# Shaping an antibody against a tapeworm fatty-acid binding protein

The target is a cytosolic fatty-acid binding domain-containing protein from Cyclophyllidea, an order of tapeworms. The site spans several strands and their neighboring loops, mixing hydrophobic and charged side chains.

Target sequence, possibly one domain of the protein: MDGFLGTWKMVSSEGFDQVMIRLGVDYLTRKTGNAIKPVIKIERHPDLPDTFTLQTINTFRSTLVQFKLGEPFLETTVDGRKVKTVITLEKSEHGGSWILRQCQVGDKVADIERRLVGSNEMHVVRSQ

Starting antibody Fv: VH: QVQLQESGPGLVAPSQSLSITCTVSGFSLTSYEVNWVRQPPGKGLEWLGMIDTDGDTYYNSALKSRLSISKDNSKSQVFLKMNSLHTDDTARYYCARLDVAYFDYWGQGTTLTVSS VL: DIVLTQSPASLSASVGETVTITCRASGNIAGVLAWYQQKQGKSPQLLVYYTNDLADGVPSRFSGSGSGTQYSLKINSLQPDDFGSYYCQHAEGGLSTFGGGTKLEIK

Folding the sequences together gives this model.
């Protein structure tokens, strides 16, 4: 989880694929682009053990989910869908890369994979 | 280099209208929202309104009937108009860039005095 | 509409002291809170965004914290350059609001 903690801003999106950059680390080495709005913030819960928060922020609204890895919970997505979600941490077979997977089950199944690329880049892939 | 610069009339009589221009550089008005904020002498910051990247506008509910925000993307300019001025509208007027949920760049501000 | 209440309204402190400024929201703002510094005669400048992320160039002696409706800005080891006014801010639904401000004066 440590590599996924922090505040992340989307810098590119192609279809269902997104690239997010960690805020506060490489600001001086990267041009500030702003056609892309979503920010996510992943934190450890300050009081509850083994508990995390995932916050999604845009200019008009935000969502906040609280979770433990592997435990189902109910959430309402930013677009208003009520889904049953499980978030898991999985190790890639490619030598120590971690995948943060979010599976949302409602009328349809949405699967969101978050993969670290180095220490300051995260690739997000959605499938339905 | 991101910059915002306000320009306005300085002194206006009561009951007249204010027009202030915010000229921006270093970013596109199609990529970032621009907000207007004022500060009466010796007082705090008061948010006035925003124009988003699509041209939709949002206003402080207390002032909405008197405010109009517009922009010209090709000229990199945002415009604030306020009607029916009162002496209480005397303030420094700022434009500021919104980066999702916070103002990362501000202009230097322009002072408006409403006096007869 | 969210109302932000800052306290104290004014504060006197000496160089080297540690101070804390609070911002209370009328409803849950879920950590979407920024802090600005305004020196006399100058424009506001961003210090902290999303509760605890420091803006570029802001010294680590500034820190933000909080959750839900209660938020704080802490300034360790005050320097002469830190005196001025501080404002919290929240944005939601295309609308923004500021706290009433805190004036920090040298003692």
């Amino acid at each position: 989880m440590d590599g996924f903690l922090g505040t992340w801003k989307m810098v590119s999106s192609e279809g269902f694929d997104q690239v997010m950059i960690r805020l506060g680390v490489d600001y001086l080495t990267r041009k500030t682009g702003n056609a892309i709005k979503p920010v996510i913030k992943i934190e450890r819960h300050p009081d509850l053990p083994d508990t995390f928060t995932l916050q999604t922020i845009n200019t008009f609204r935000s969502t906040l989910v609280q979770f433990k890895l592997g435990e189902p919970f109910l959430e309402t997505t930013v677009d208003g869908r009520k889904v049953k979600t499980v978030i898991t941490l999985e190790k890639s077979e490619h030598g120590g890369s971690w995948i943060l997977r979010q599976c949302q089950v409602g009328d349809k199944v949405a699967d969101i994979e978050r993969r670290l690329v180095g220490s300051n880049e995260m690739h997000v892939v959605r499938s339905q | 280099q991101v910059q915002l610069q306000e320009s306005g009339p300085g002194l206006v009589a009561p009951s007249q209208s204010l027009s202030i221009t915010c000229t921006v550089s270093g970013f596109s008005l199609t990529s970032y929202e621009v907000n207007w904020v004022r500060q009466p002498p010796g007082k705090g910051l008061e948010w006035l309104g925003m124009i988003d990247t699509d041209g939709d506008t949002y206003y402080n509910s207390a002032l909405k009937s008197r405010l109009s925000i517009s922009k010209d993307n090709s000229k990199s300019q945002v415009f604030l108009k306020m009607n029916s001025l009162h002496t209480d509208d005397t303030a420094r007027y700022y434009c500021a860039r919104l980066d999702v949920a916070y103002f990362d760049y501000w202009g230097q501000g322009t002072t408006l005095t409403v006096s007869s | 509409d969210i109302v932000l209440t800052q306290s104290p309204a004014s504060l006197s402190a000496s160089v080297g002291e540690t101070v804390t400024i609070t911002c209370r929201a009328s409803g849950n703002i879920a950590g979407v809170l920024a802090w600005y510094q305004q020196k006399q005669g100058k424009s506001p400048q961003l210090l902290v965004y999303y509760t605890n992320d420091l803006a570029d160039g802001v010294p680590s002696r500034f820190s933000g914290s909080g959750s839900g409706t209660q938020y704080s800005l802490k300034i360790n080891s005050l320097q002469p350059d830190d005196f001025g006014s501080y404002y919290c801010q929240h944005a939601e639904g295309g609308l923004s609001t500021f706290g009433g401000g805190t004036k920090l004066e040298i003692k």

All structures and binding changes here are computed from a model of the interface, and none is measured. Numbering is sequential along each chain, and antibody residues are labelled heavy or light.

At the start, heavy Val100 and light Tyr50 rest on target Val39 and Ile57, while heavy Tyr58 meets target Phe60. Heavy Glu33, heavy Asp99 and light Asp53 form salt bridges with target Lys37, Lys9 and Lys41, respectively. Each mutant is built from and compared with the current lead, initially this Fv.

## The first loop of each chain

What does heavy p.Ser31Asp, which adds a negative charge to CDR-H1, do?

Prediction: The swap is computed to be neutral and is not kept. Heavy Ser31 lies against target Asn34, whereas aspartate only grazes target Lys31, Gly33 and Asn34. Despite the nearby lysine, its carboxylate forms no steady salt bridge.

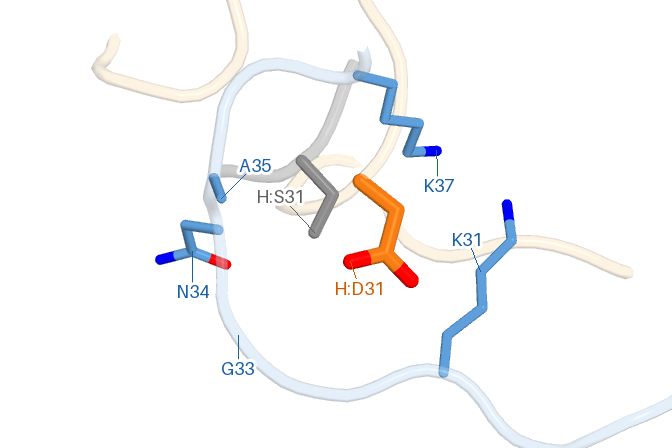
Heavy p.Ser31Asp, with the old side chain gray, the new one orange, and target residues including Lys31, Gly33 and Asn34 blue. The close-ups each come from a single predicted structure, whose polar contacts are dashed; a bond that most other predictions lack is treated as absent in the text.

How does a positive charge in CDR-L1, from light p.Gly31Lys, fare?

Prediction: Computed binding is about the same, so the current lead stands. Glycine has no lasting target contact, and lysine reaches target Glu43 to form a salt bridge. The cost of shedding water and ordering a flexible side chain may cancel that attraction.

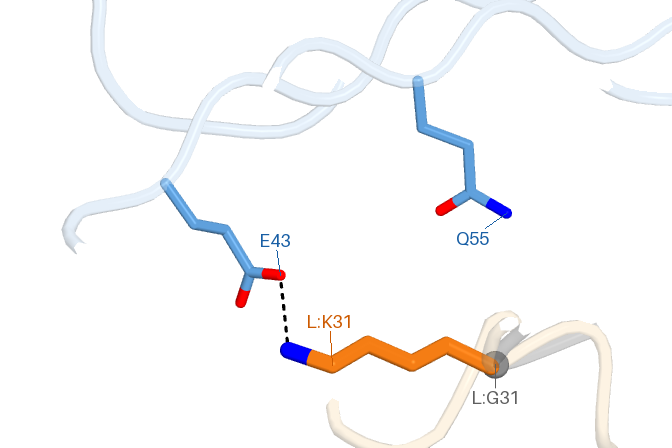
Light p.Gly31Lys with target Glu43 and Gln55.

## The light chain, from target Leu23 to the strands

What follows from light p.Tyr49Leu, in the framework beside CDR-L2?

Prediction: This mutant is computed to be favorable and becomes the current lead. Tyrosine merely brushes target Leu23 and Gly24, but leucine settles against Leu23, as light Tyr50 and Asp53 now also do. The smaller hydrophobic side chain may let this target loop approach more closely.

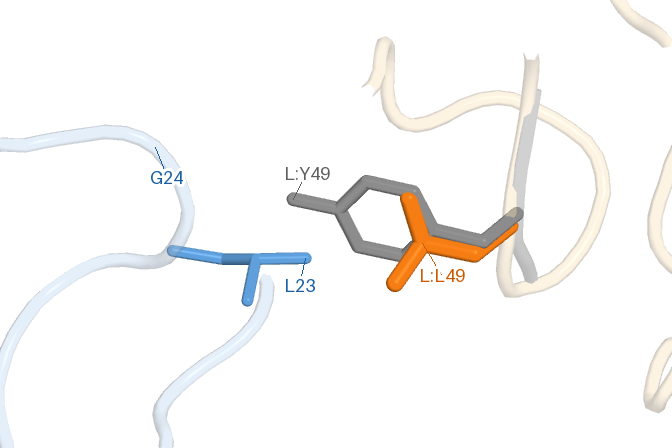
Light p.Tyr49Leu with target Leu23 and Gly24.

What happens when light p.Ala30Leu lengthens a CDR-L1 side chain?

Prediction: The computed effect is neutral, and alanine stays. The backbone hydrogen bond to target Gln55 persists, and leucine adds contact with target Leu64. Two leucines suit each other chemically, but this addition seems too small to matter alone.

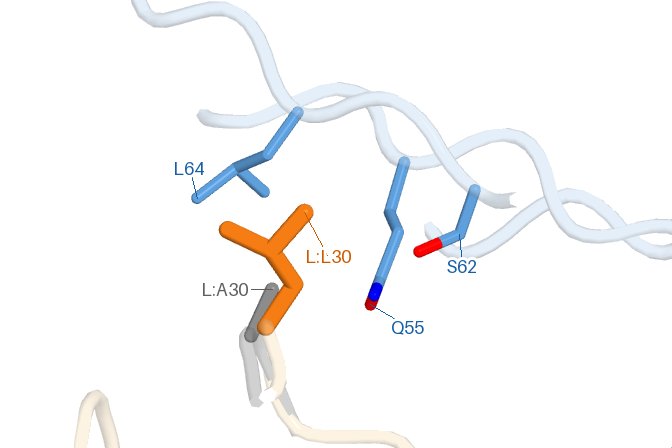
Light p.Ala30Leu with target Gln55, Ser62 and Leu64.

How does CDR-L2 respond to light p.Tyr50Thr together with light p.Asn52Val?

Prediction: The pair is computed to be strongly unfavorable and is dropped. In the current lead, light Tyr50 covers target Thr7, Leu23, Val39 and Ile57, and its backbone hydrogen-bonds to target Lys41. Light Asn52 hydrogen-bonds to target Lys41 and Glu43, which a valine side chain cannot do. The mutant has no reliable modelled pose, however, and neither swap can be singled out.

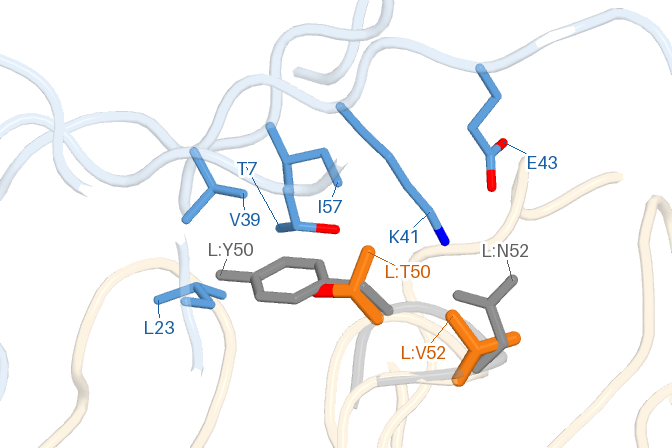
Light p.Tyr50Thr and p.Asn52Val with target Thr7, Leu23, Val39, Lys41, Glu43 and Ile57.

## Around target Phe60 and Ile57

What comes of trading an acid for an aromatic ring in CDR-H1, with heavy p.Glu33Phe?

Prediction: The change is computed to be favorable and is carried forward. In the preceding lead, glutamate no longer shows its starting salt bridge and only skims target Thr59. Phenylalanine nestles against target Ala35, Thr59 and Phe60. Nearby, heavy Ser31 gains a backbone hydrogen bond with target Ala35, and heavy Tyr32 contacts target Gly33 and hydrogen-bonds to its backbone. The ring probably fills a largely nonpolar space and helps seat the whole loop.

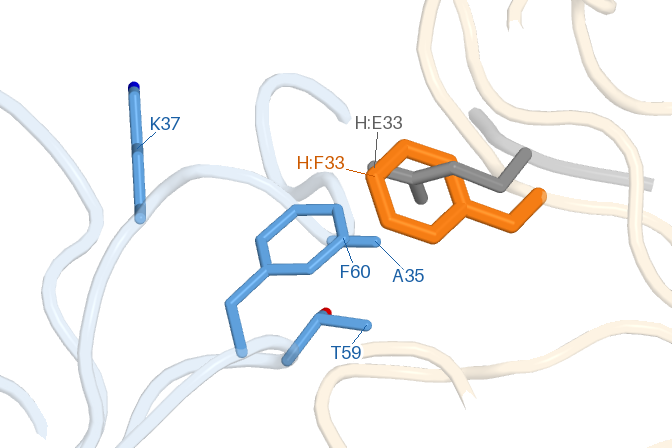
Heavy p.Glu33Phe with target Ala35, Lys37, Thr59 and Phe60.

What if heavy p.Asp52Gln in CDR-H2 accompanies light p.Tyr50Arg in CDR-L2?

Prediction: Computed to be highly unfavorable, this mutant is set aside. Heavy Asp52 scarcely reaches target Phe60, while light Tyr50 lies across the patch around target Val39 and Ile57. Arginine there might be repelled by target Lys41, but this is conjecture, since the swaps come together and the mutant cannot be placed with confidence.

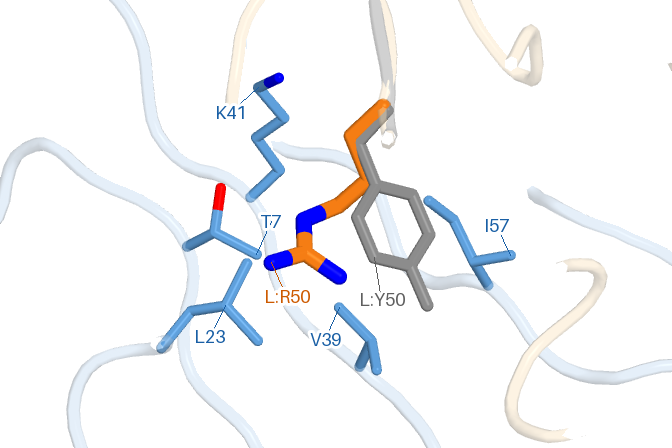
Light p.Tyr50Arg laid onto the earlier design's pose, with target Thr7, Leu23, Val39, Lys41 and Ile57.

What does light p.Tyr50Ser do by itself?

Prediction: It is computed to be neutral, and tyrosine remains. Serine keeps the backbone hydrogen bond to target Lys41 but gives up the ring's packing, and light Leu49 loses target Leu23. In possible compensation, heavy Phe33 gains target Ile36 and light Ala30 gains target Leu64. The ring thus appears dispensable, so its loss alone is unlikely to explain the two double mutants involving this position.

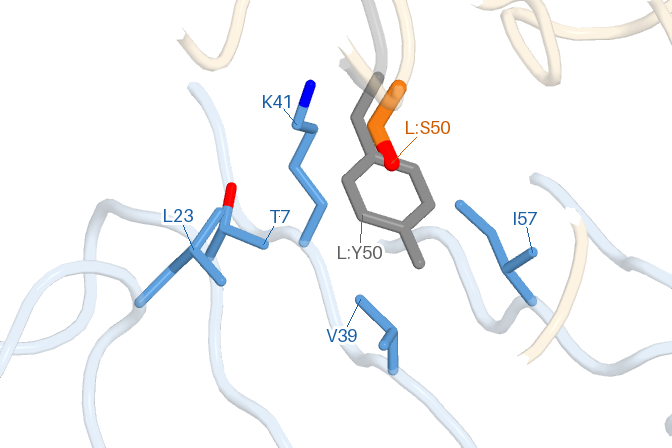
Light p.Tyr50Ser with target Thr7, Leu23, Val39, Lys41 and Ile57.

How do heavy p.Phe33Leu in CDR-H1 and heavy p.Asp99Lys in CDR-H3 fare together?

Prediction: The combination is computed to be unfavorable by a wide margin and is discarded. It replaces both the ring against target Ala35, Thr59 and Phe60 and the acid paired with target Lys9. Turning a salt bridge into a meeting of positive charges is plausibly costly, though no dependable pose emerges and each swap's share is unknown.

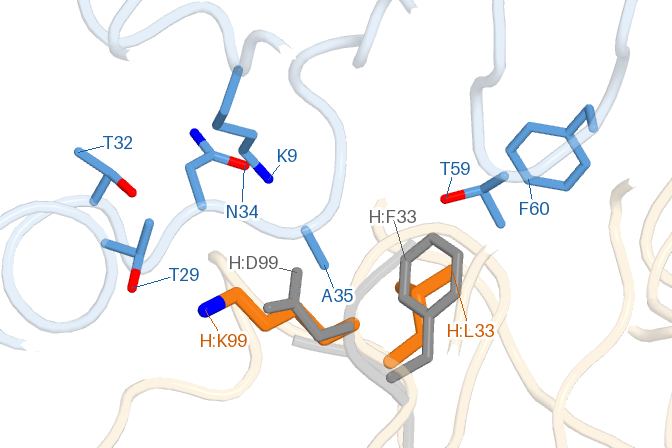
Heavy p.Phe33Leu and p.Asp99Lys with target residues including Lys9, Ala35, Thr59 and Phe60.

What results from heavy p.Asp52Gly in CDR-H2 plus light p.Gly93Ala in CDR-L3?

Prediction: Modelled binding is essentially unchanged, and neither swap is kept. Light Ala93 preserves the backbone-to-backbone hydrogen bond with target Phe60, which needs no particular side chain. Heavy Gly52 loses a faint contact with that phenylalanine, and heavy Met50 also stops resting against it. These losses appear to be minor or offset.

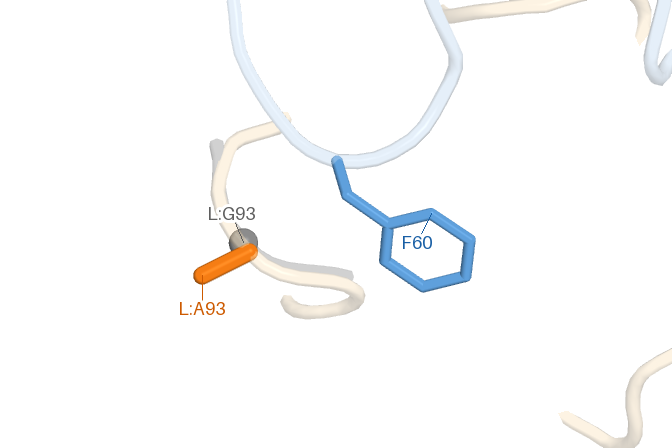
Light p.Gly93Ala with target Phe60.

## CDR-L1, CDR-L2 and the adjoining framework

What happens when light p.Ala30Leu and light p.Gly31Lys are combined?

Prediction: The double mutant is computed to be favorable and takes over as the current lead. Light Leu30 retains the backbone hydrogen bond to target Gln55 and adds packing against target Leu64. Where glycine had no stable contact, light Lys31 pairs with target Glu43 and also leans on Leu64. Each swap was neutral alone in an earlier lead, so they may support each other around this leucine, although the intervening changes could also matter.

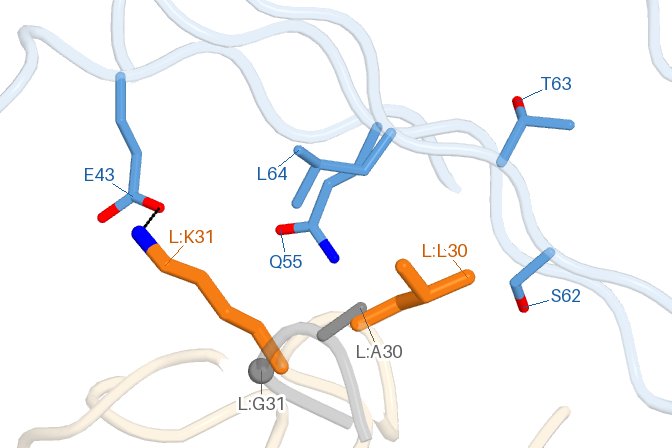
Light p.Ala30Leu and p.Gly31Lys with target Glu43, Gln55, Ser62, Thr63 and Leu64.

How does the framework take a large ring, with light p.Leu49Trp?

Prediction: Tryptophan is computed to be unfavorable, so leucine stays. Neither residue holds a steady target contact in this comparison, leaving the result unexplained by contacts. Since leucine also outperforms tyrosine, this position may simply prefer less bulk.

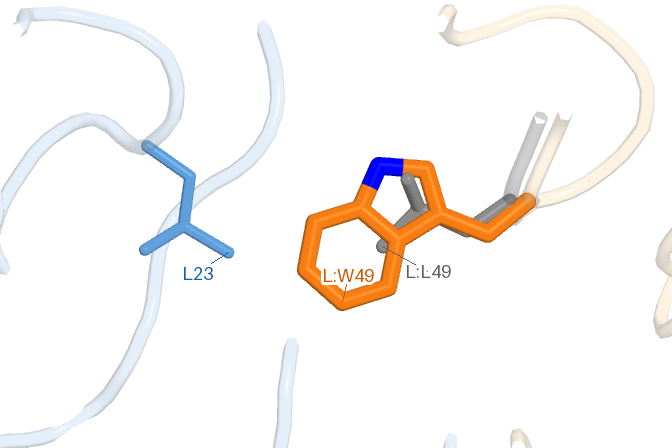
Light p.Leu49Trp with target Leu23.

What is the effect of a hydrophobic side chain in CDR-L2, from light p.Asp53Ile?

Prediction: The swap is computed to be unfavorable and is left behind. Aspartate hydrogen-bonds to target Thr7 and forms a salt bridge with target Lys41, whereas isoleucine sits against target Thr7 and Leu23. Light Asn52 also loses its hydrogen bond to target Glu43, and light Lys31 its contact with target Leu64. The new packing apparently cannot replace this polar network.

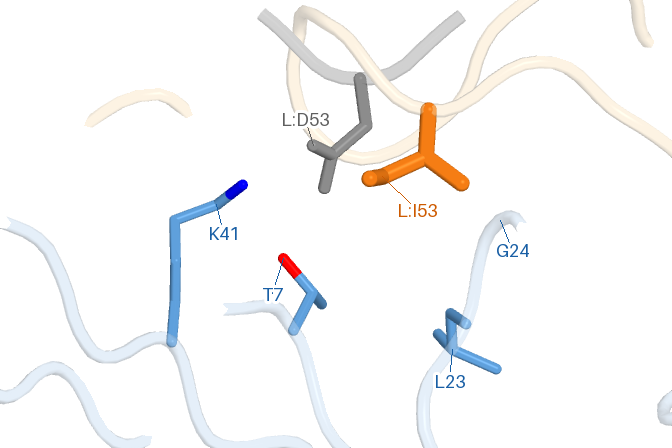
Light p.Asp53Ile with target Thr7, Leu23, Gly24 and Lys41.

## The third loops and CDR-H1

What does heavy p.Tyr102Ile do in CDR-H3?

Prediction: Isoleucine is computed to be favorable and joins the current lead. Neither side chain touches the target consistently, so the contacts offer no explanation. One possibility is an indirect effect on the loop that carries heavy Asp99 and Val100.

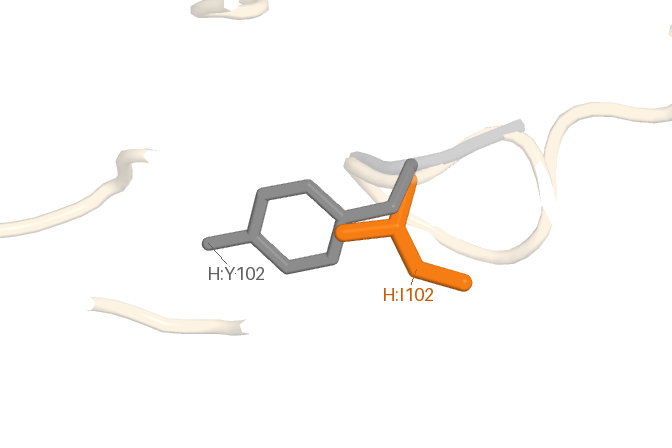
Heavy p.Tyr102Ile, with no target residue near enough to draw.

How does CDR-H1 respond to heavy p.Tyr32Arg with heavy p.Phe33Ala?

Prediction: This mutant is computed to be strongly unfavorable, and the current lead is retained. Heavy Tyr32 lies along target Gly33, Asn34 and Ala35 and hydrogen-bonds to the backbone there; arginine instead brings a positive charge near target Lys37. Alanine loses the packing of heavy Phe33 against target Ala35, Ile36, Thr59 and Phe60. Heavy Ser31, Thr53 and Val100 also lose contacts with target Ala35 or Ile36. Repulsion and lost packing may both contribute.

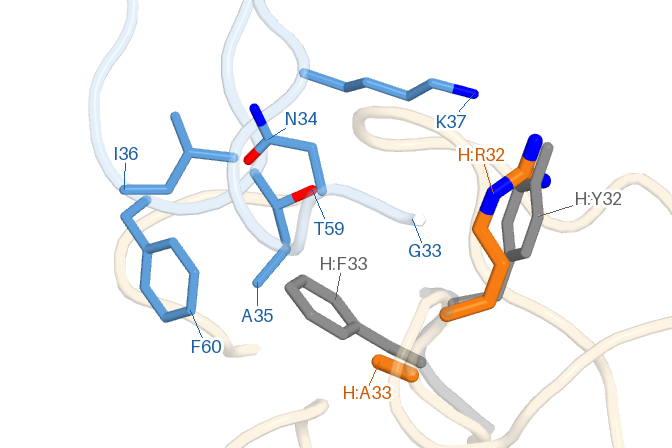
Heavy p.Tyr32Arg and p.Phe33Ala with target Gly33 through Lys37, Thr59 and Phe60.

What follows from placing a charge in CDR-L3 with light p.Leu95Arg?

Prediction: The outcome is computed to be neutral, and leucine stays. Neither residue engages the target steadily, which may be why such different chemistry is tolerated.

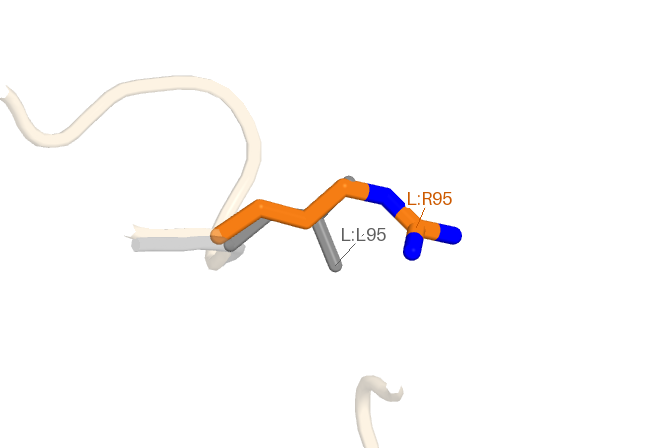
Light p.Leu95Arg, with no target residue near enough to draw.

## The whole interface

The best design carries heavy p.Glu33Phe and p.Tyr102Ile with light p.Ala30Leu, p.Gly31Lys and p.Tyr49Leu. Its binding is computed to be far more favorable than that of the starting Fv, and its interface is predicted with confidence.

Its sequence: VH: QVQLQESGPGLVAPSQSLSITCTVSGFSLTSYFVNWVRQPPGKGLEWLGMIDTDGDTYYNSALKSRLSISKDNSKSQVFLKMNSLHTDDTARYYCARLDVAIFDYWGQGTTLTVSS VL: DIVLTQSPASLSASVGETVTITCRASGNILKVLAWYQQKQGKSPQLLVLYTNDLADGVPSRFSGSGSGTQYSLKINSLQPDDFGSYYCQHAEGGLSTFGGGTKLEIK

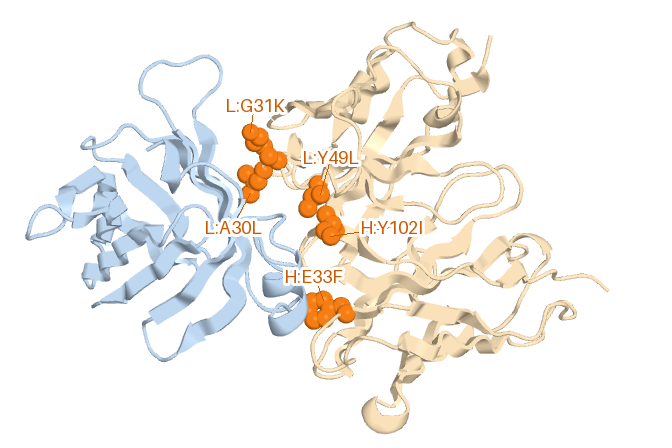
The final complex, with the target pale blue, the antibody pale orange, and side chains that differ from the start as orange spheres.

On the heavy chain, the predictions favor aromatic side chains in CDR-H1: Phe33 between target Ala35, Ile36, Thr59 and Phe60, with heavy Tyr32 along the adjacent loop. Hydrophobic heavy Val100, Met50 and Tyr58 and light Val32 cover target Val39, Ile57 and Phe60 between them, though none is varied here. Away from direct contact, heavy position 102 prefers isoleucine to tyrosine.

On the light chain, they favor leucine over larger rings at position 49, and Leu30 with Lys31 facing target Leu64 and Glu43. Light position 50 offers a backbone hydrogen bond and tolerates serine. The favored designs also give the target's lysines complementary partners: light Asp53 and Asn52 for target Lys41, and heavy Asp99 for target Lys9.

The predictions argue against replacing the polar partners of target Lys41 with hydrophobic residues. On the evidence of double mutants only, they also discourage stripping the CDR-H1 rings or placing positive charges near target Lys9, Lys37 or Lys41.